Client: My target is an acyl-CoA thioesterase from Actinomycetota: MVAPRDDGNTGGGGSPASIVVQRRIEWPDTDASGMYHNTAAFRFIEVAETALLDRLGFVHAIYGRHPRVHLEADFLRPLRFRDMVDIHLTVENVGRTSVTYAFEMRSENEVAVRGRAVAVLLSEAGGKPVPWPEEHRRRLLTAGPQRGERLAEA

My starting design is this 67-residue minibinder: SEEDKEYERMLELYFLYILDENGGDKEVLLEKFVEMIKMILNSNGYSDEEKYRKIKSAIRVYEKVVS

Computed backbone of the complex, before any changes:
Amino acid sequence: MVAPRDDGNTGGGGSPASIVVQRRIEWPDTDASGMYHNTAAFRFIEVAETALLDRLGFVHAIYGRHPRVHLEADFLRPLRFRDMVDIHLTVENVGRTSVTYAFEMRSENEVAVRGRAVAVLLSEAGGKPVPWPEEHRRRLLTAGPQRGERLAEA
Amino acid sequence: SEEDKEYERMLELYFLYILDENGGDKEVLLEKFVEMIKMILNSNGYSDEEKYRKIKSAIRVYEKVVS
């Protein structure tokens, strides 16, 4: 079923929820050479997802109940200690019990990391997969760009 | 072990996600399972013992989900 398209509502439809959060590459995020360590991508994506869900108004309702079950990423350009990155996170799809985010990490307006992450909604921590409540599903699919986070620009 | 249980739980959720996205198609699940085994074997970040343990866990979870 192609639920997101509605010919009678083309001029007023929302866009998928998205956010941009800014972070700096710090020493714990790098390997011994000063290059970005791929495991730090989990932290940055988690930061962006948490901020997005907070803007949508339901982060507390699902915290601890939406583990990530899949992550894929292409590392396209090097990132180094002290680089400033913008993490772009966009809802790409909402399945019955899952949400797929497309993400990009950009430095100096160039994409350095690109990928997708999948989370599954559980009935409770450690519980069973459950369908998204319709209100949350609608917000994920239609809430559009949310207010981001920027580091202080002293 | 506790680490193995958490890994198996995450694998189970991933396999269930695959089924949900593909209308319960067990052929797609099998393809993803094989892909996962290949990725574990080809990893440069795992010792042989870690590969063995992860593959055992993946098989156990696949058999649980497909049954």

How does it sit?

Consultant: All structures and outcomes here are computed, not measured in an assay. The binder lays its first helix across the target. Its Met10, Leu13, Tyr14, Leu16 and Tyr17 cover a largely nonpolar patch that includes target Pro67, Val69, Val118, Leu122 and Pro129. On either side, binder Arg9 hydrogen-bonds to the backbone of target Gly127, and binder Asp20 forms a salt bridge with target Arg96. Each round edits the binder and is judged against the parent, the best design so far.

Client: Leu16 rests on target Pro129, and Glu21 grazes target Asn93, Gly95 and Ser98. Leu16 to Ile with Glu21 to Gln: good idea or bad?

Consultant: Bad; predicted binding drops sharply, and no reliable pose emerges. Isoleucine branches close to the backbone and glutamine removes a charge; either could matter.

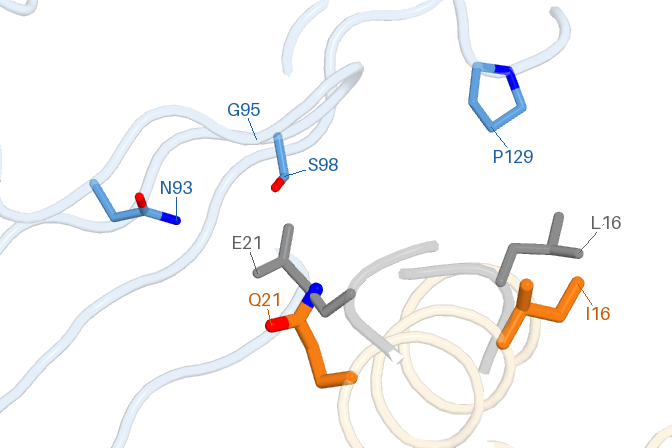
Leu16 to Ile and Glu21 to Gln near target Pro129 and Ser98, with old side chains gray, new ones orange and target residues blue. Here and below, any dashes link polar atoms that lie close in one sampled model; the discussion ignores those that don't recur across predictions.

Client: Asp20 pairs with target Arg96 and hydrogen-bonds to Thr97, while Met36, in the second helix, makes no lasting contact. Will Asp20 to Glu with Met36 to Lys engage the target more strongly?

Consultant: Yes, more strongly in the model, so this becomes the parent. Glu20 keeps both links and also lies along Arg96, while Lys36 hydrogen-bonds to target His70. Either gain may outweigh binder Glu35 now approaching the like-charged target Glu72.

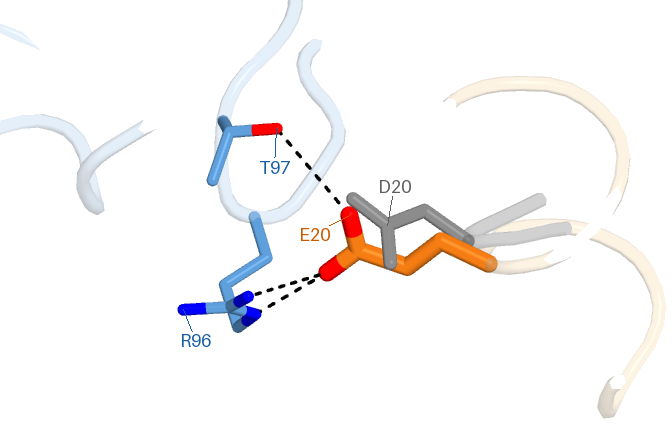
Asp20 to Glu beside target Arg96 and Thr97.

Client: Tyr14 covers target Val69 and His70, and Tyr17 covers Ser98 and Val118. I might order Tyr14 to Met with Tyr17 to Val. Better or worse than the parent?

Consultant: Much worse by prediction, with no dependable placement. Two broad rings go at once, so I can't tell which is missed.

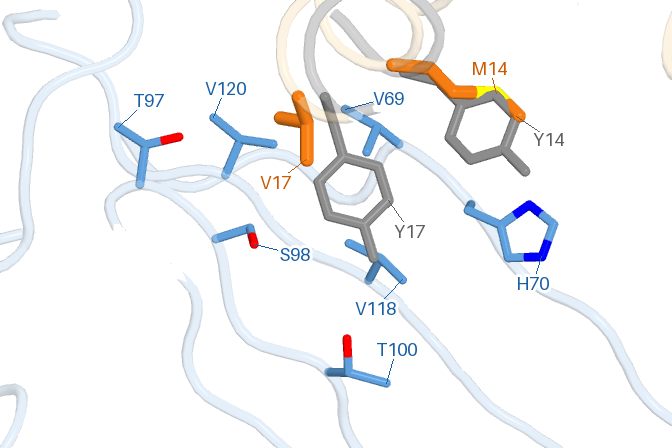
Tyr14 to Met and Tyr17 to Val near target Val69, His70, Ser98 and Val118.

Client: Which way does affinity move with Tyr14 to Ile, Glu20 to Tyr, Glu21 to Leu and Met39 to Thr? Tyr14 and Met39 touch target His70, Glu20 holds Arg96, and Glu21 skims that loop.

Consultant: Steeply downward in the prediction, and the pose is uncertain. Removing a ring and the salt-bridging acid together may weaken two parts of the interface.

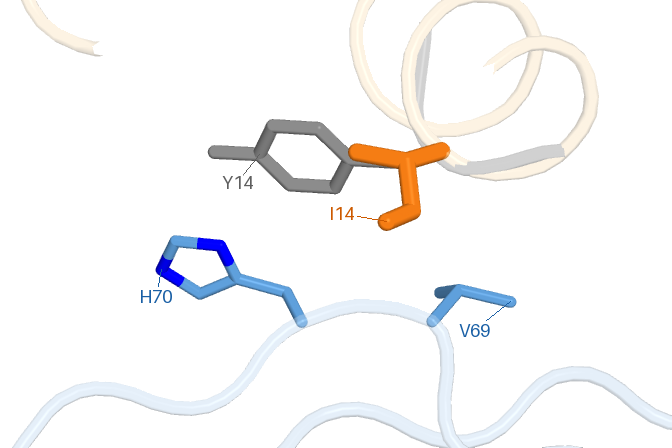
Tyr14 to Ile, laid onto the parent's pose, by target Val69 and His70.

Client: Leu13 nestles among target Val69, Leu122 and Pro129, Tyr14 covers Val69 and His70, and Lys36 bonds to His70. Is Leu13 to Ile, Tyr14 to Ile and Lys36 to Arg a good idea?

Consultant: No, computed binding falls a long way, without a trustworthy pose. The isoleucines remain nonpolar, so shape may matter on this patch.

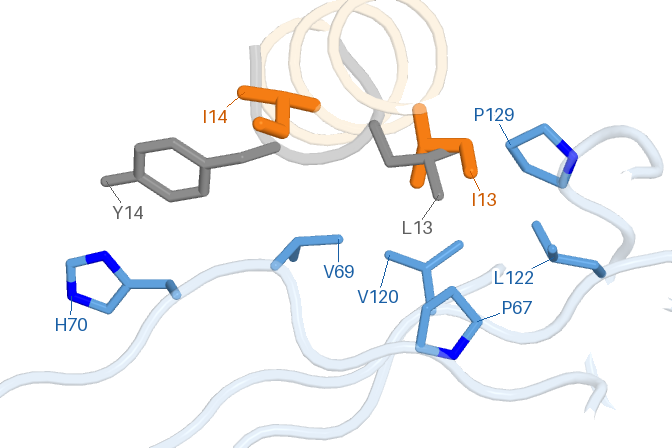
Leu13 to Ile and Tyr14 to Ile facing target Val69, His70, Leu122 and Pro129.

Client: Arg9 bonds to the backbone of target Gly126 and Gly127, and Glu20 to Arg96 and Thr97. Will Arg9 to His with Glu20 to Gln hold more strongly?

Consultant: Less strongly, the model says, and it can't settle on a position. Histidine has less reach, and neutral glutamine cannot form a salt bridge; both are plausible costs.

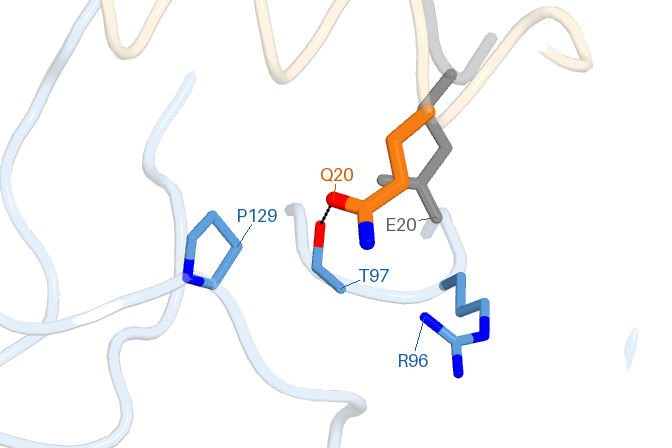
Glu20 to Gln near target Arg96 and Thr97.

Client: Suppose I order Met10 to Phe with Glu20 to Gln, changing the residues against target Pro67 and Arg96. Better or worse?

Consultant: Far worse in predicted binding, and the docking is unresolved. The acid is again absent, and a rigid ring may fit poorly beside Pro67.

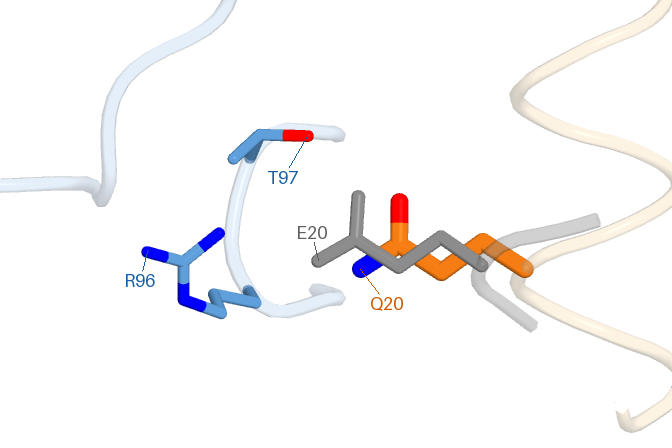
Glu20 to Gln beside target Arg96 and Thr97.

Client: Where does affinity go with Met10 to Ile alone, at that Pro67 contact?

Consultant: Upward, as computed, giving a new parent. Ile10 keeps target Pro67 and adds Val69. This edit earns the credit itself, probably because a compact, branched side chain fits both nonpolar neighbors.

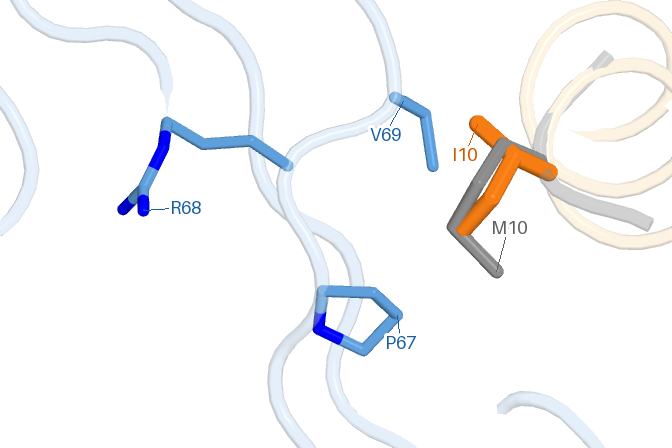
Met10 to Ile against target Pro67 and Val69.

Client: Ile10 touches target Pro67 and Val69, and Tyr14 touches Val69 and His70. Ile10 to Leu with Tyr14 to Met: good idea or bad?

Consultant: Bad; expected binding plunges, leaving no credible pose. Leucine is the milder change, so I suspect the lost tyrosine.

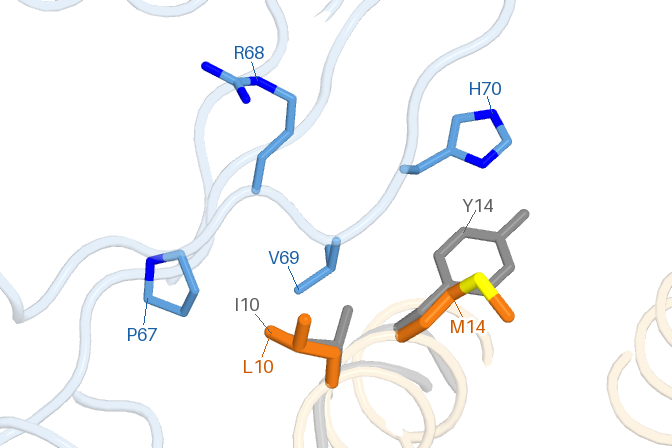
Ile10 to Leu and Tyr14 to Met near target Pro67, Val69 and His70.

Client: Will Arg9 to His, Leu13 to Met, Tyr14 to Val and Glu20 to Arg strengthen the hold? The old residues meet target Gly126, Leu122, His70 and Arg96, respectively.

Consultant: No, the modelled hold is far weaker and its geometry unclear. Arg20 would bring a positive charge toward target Arg96, and valine offers much less surface than tyrosine, though I can't separate the effects.

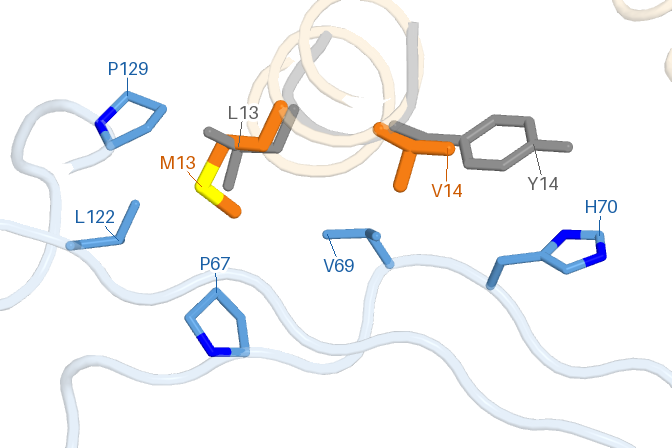
Leu13 to Met and Tyr14 to Val, laid onto the parent's pose, near target Val69, His70 and Leu122.

Client: Arg9 leans on target Gly126, Glu20 pairs with Arg96, and Lys36 now just brushes His70. Would Arg9 to Phe, Glu20 to Met and Lys36 to His be a better order?

Consultant: A worse one; predicted binding drops. Phe9 reaches target Leu122 and Gly126, and Tyr14 gains a hydrogen bond to His70. But His36 has no stable contact and Met20 only grazes Arg96 and Thr97, so the lost salt bridge may outweigh those gains.

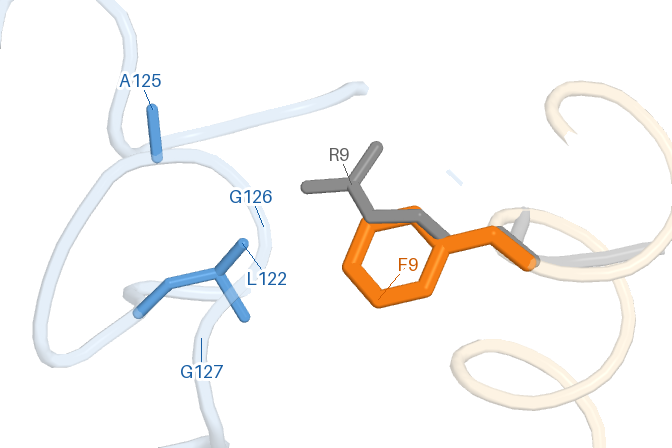
Arg9 to Phe beside target Leu122 and Gly126.

Client: Leu13 meets target Val69, Leu122 and Pro129, Tyr17 meets Ser98 and Val118, and Glu21 skims the Arg96 loop. Which way with Leu13 to Ile, Tyr17 to Phe and Glu21 to Arg?

Consultant: Downward in computed affinity. Phe17 keeps its partners, Ile13 trades Pro129 for Val120, and Arg21 finds no regular partner. The binder shifts, and although Tyr14 bonds to target His70, Glu20 loses its Thr97 bond and its packing against Arg96, which may explain the decline.

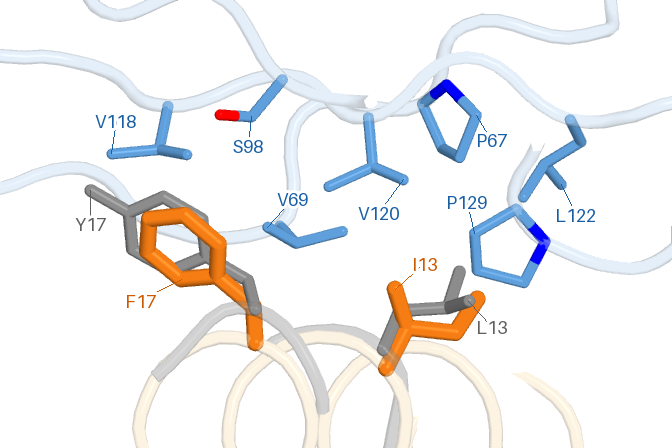
Leu13 to Ile and Tyr17 to Phe near target Val69, Val118, Val120 and Leu122.

Client: Glu20 holds target Arg96 and Thr97, with Glu21 loosely alongside. Is Glu20 to Asp with Glu21 to Ile a good idea?

Consultant: No, predicted binding drops. Asp20 keeps the salt bridge but not the Thr97 bond, and Ile21 only brushes target Ser98. A nonpolar side chain may be ill suited to this polar edge.

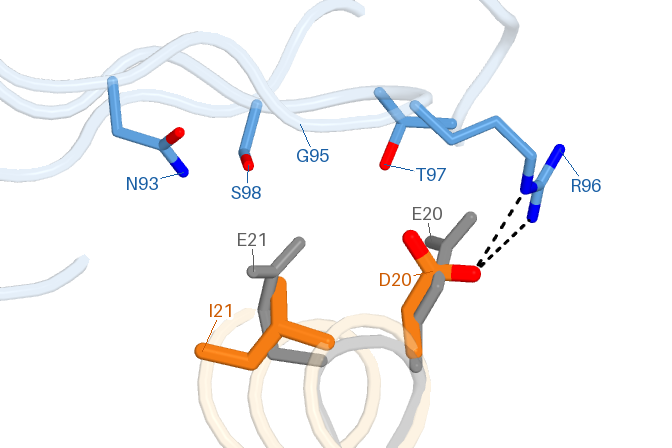
Glu20 to Asp and Glu21 to Ile near target Arg96, Thr97 and Ser98.

Client: Tyr14 lies on target Val69 and His70, and Glu21 still skims the Arg96 loop. Will Tyr14 to Phe with Glu21 to Ala engage more strongly?

Consultant: Much less strongly, by prediction. Phe14 retains both contacts and Ala21 has no lasting one, so the contacts don't explain so large a fall. The tyrosine hydroxyl or the acid may matter.

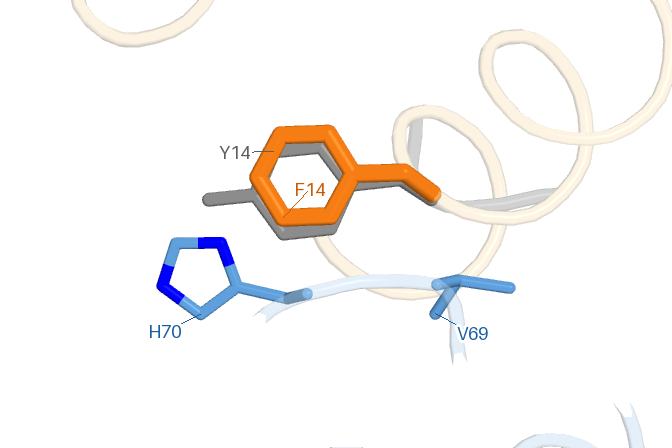
Tyr14 to Phe against target Val69 and His70.

Client: I'm considering Tyr17 to Ala with Glu20 to Asp. The ring covers target Ser98 and Val118, and the acid holds Arg96 and Thr97. Better or worse?

Consultant: Better; predicted binding improves, and both edits carry forward. Ala17 just brushes target Ser98 and Val120, and Asp20 keeps only Arg96. However, Glu21 now meets target Gly95 and hydrogen-bonds to Ser98, and Lys36 regains its His70 bond. Removing the ring may let the helix settle closer.

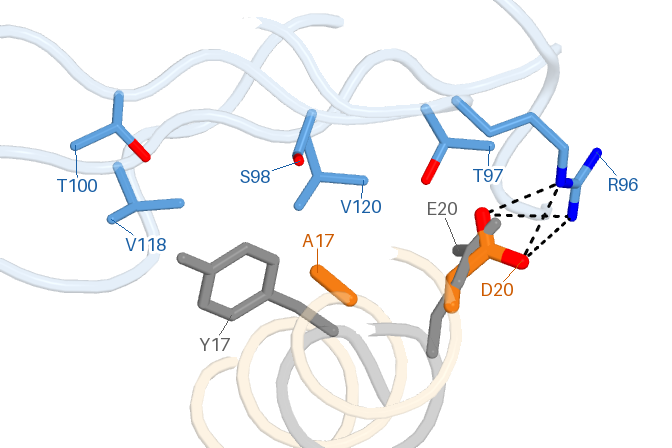
Tyr17 to Ala and Glu20 to Asp near target Arg96, Ser98 and Val120.

Client: Arg9 now lacks a regular partner, Ile10 touches target Val69, and Glu21 holds Gly95 and Ser98. Which direction with Arg9 to Trp, Ile10 to Leu and Glu21 to Asp?

Consultant: Upward in the model, making this the parent. Trp9 spreads over target Leu122 and Gly126, Leu10 meets Pro67, Asp21 keeps the Ser98 bond, and Tyr14 adds Val118. The large ring plausibly buries more surface, but the credit can't be divided.

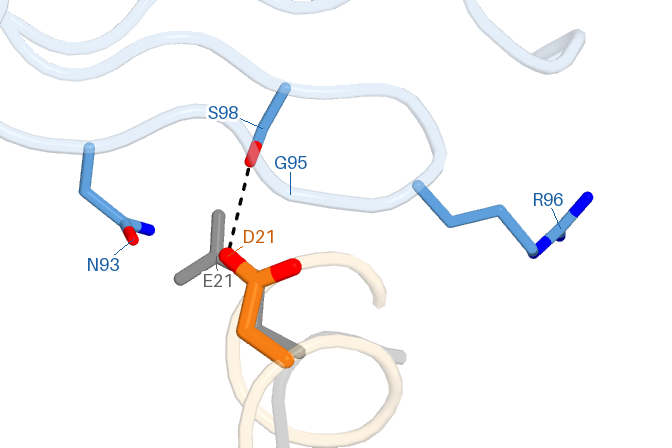
Glu21 to Asp near target Gly95, Arg96 and Ser98.

Client: Tyr14 spans target Val69, His70 and Val118, Asp21 bonds to Ser98, and Met39 lies against His70 and Glu72. Tyr14 to Val, Asp21 to Glu and Met39 to Leu: good idea?

Consultant: Bad idea; predicted binding falls steeply, with no convincing pose. Valine probably cannot span what tyrosine does, and glutamate at 21 has served in earlier parents.

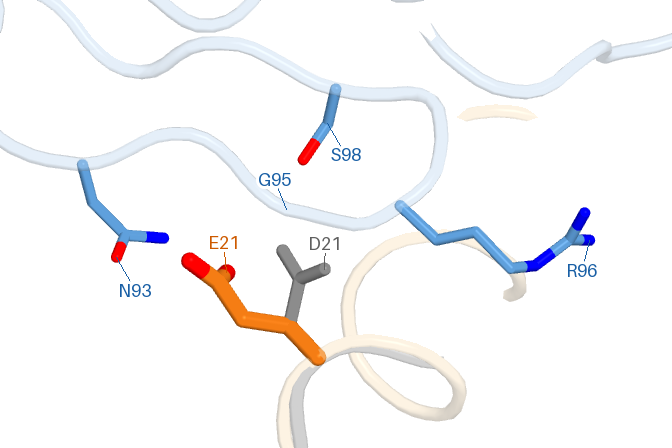
Asp21 to Glu, laid onto the parent's pose, near target Arg96 and Ser98.

Client: Will Leu10 to Tyr, Asp21 to Glu and Met39 to Lys hold more strongly? They currently meet target Pro67, Ser98, and His70 with Glu72, respectively.

Consultant: No, far less strongly as computed. Tyr10 trades Pro67 for Val69, Lys39 only grazes Glu72, and Lys36 loses its His70 bond. Glu21 adds a bond to target Thr100, Asp20 one to Thr97, and Leu13 reaches Val120, but these apparently can't offset a loosened second helix.

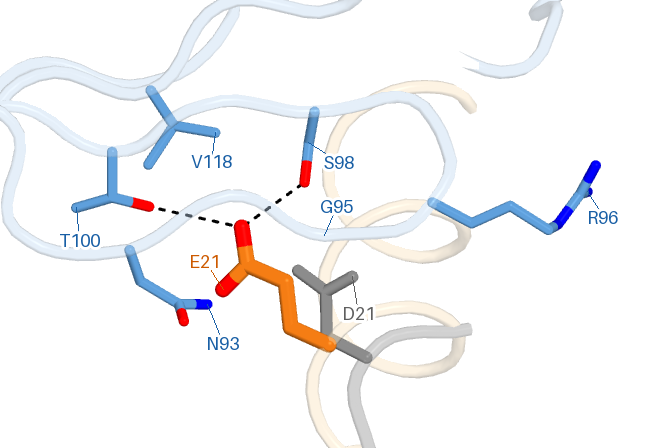
Asp21 to Glu near target Ser98 and Thr100.

Client: Met39 touches target His70 and Glu72, while binder loop residues 43 to 45 make no lasting contact. If I order Met39 to Leu, Ser43 to Asn, Asn44 to Gly and Gly45 to Phe, is that better or worse?

Consultant: Better; predicted binding improves, and all four stay. Phe45 settles against target His37, Asn38 and Phe75, Asn43 brushes Asn38, and Leu39 keeps Glu72. Leu10 also gains Val69, and Asp21 gains Gly95. The new aromatic contact is a likely contributor, perhaps helped by flexible Gly44, though no edit is isolated.

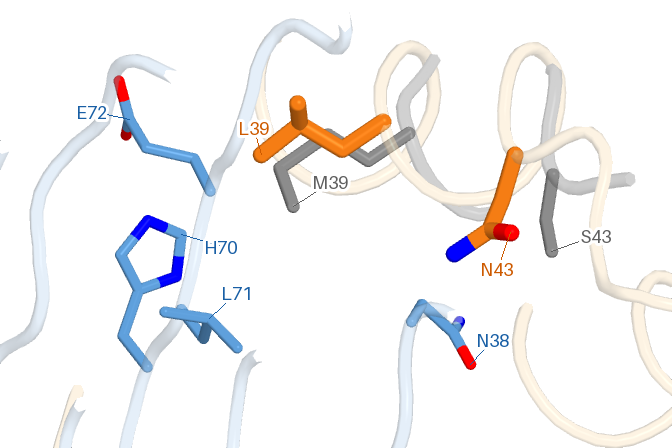
Met39 to Leu and Ser43 to Asn near target Asn38, His70 and Glu72.

Client: Which design is best overall?

Consultant: That one, predicted to bind far better than the start, with a confidently modelled interface: SEEDKEYEWLLELYFLAILDDNGGDKEVLLEKFVEKIKLILNNGFYSDEEKYRKIKSAIRVYEKVVS

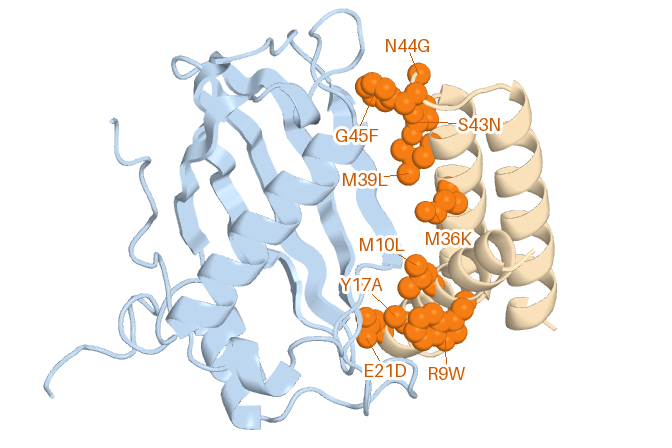
The final complex, with the target pale blue, the binder pale orange and side chains that differ from the start as orange spheres.

Client: So what does this target want?

Consultant: The predictions favor a nonpolar face on the binder's first helix: Trp9 over target Leu122 and Gly126, leucine or isoleucine at 10 by Pro67 and Val69, Leu13 among Val69, Leu122 and Pro129, and Tyr14 across Val69, His70 and Val118. Beyond a small Ala17, they favor acids at 20 and 21 for target Arg96 and Ser98. Binder Lys36, Leu39 and Phe45 extend the interface to target His70, Glu72 and the patch around Phe75.

They disfavor replacing Tyr14 or Leu13, putting a ring at 10, or removing either acid. Every such variant fares worse, though always alongside other edits, so these preferences remain inferences.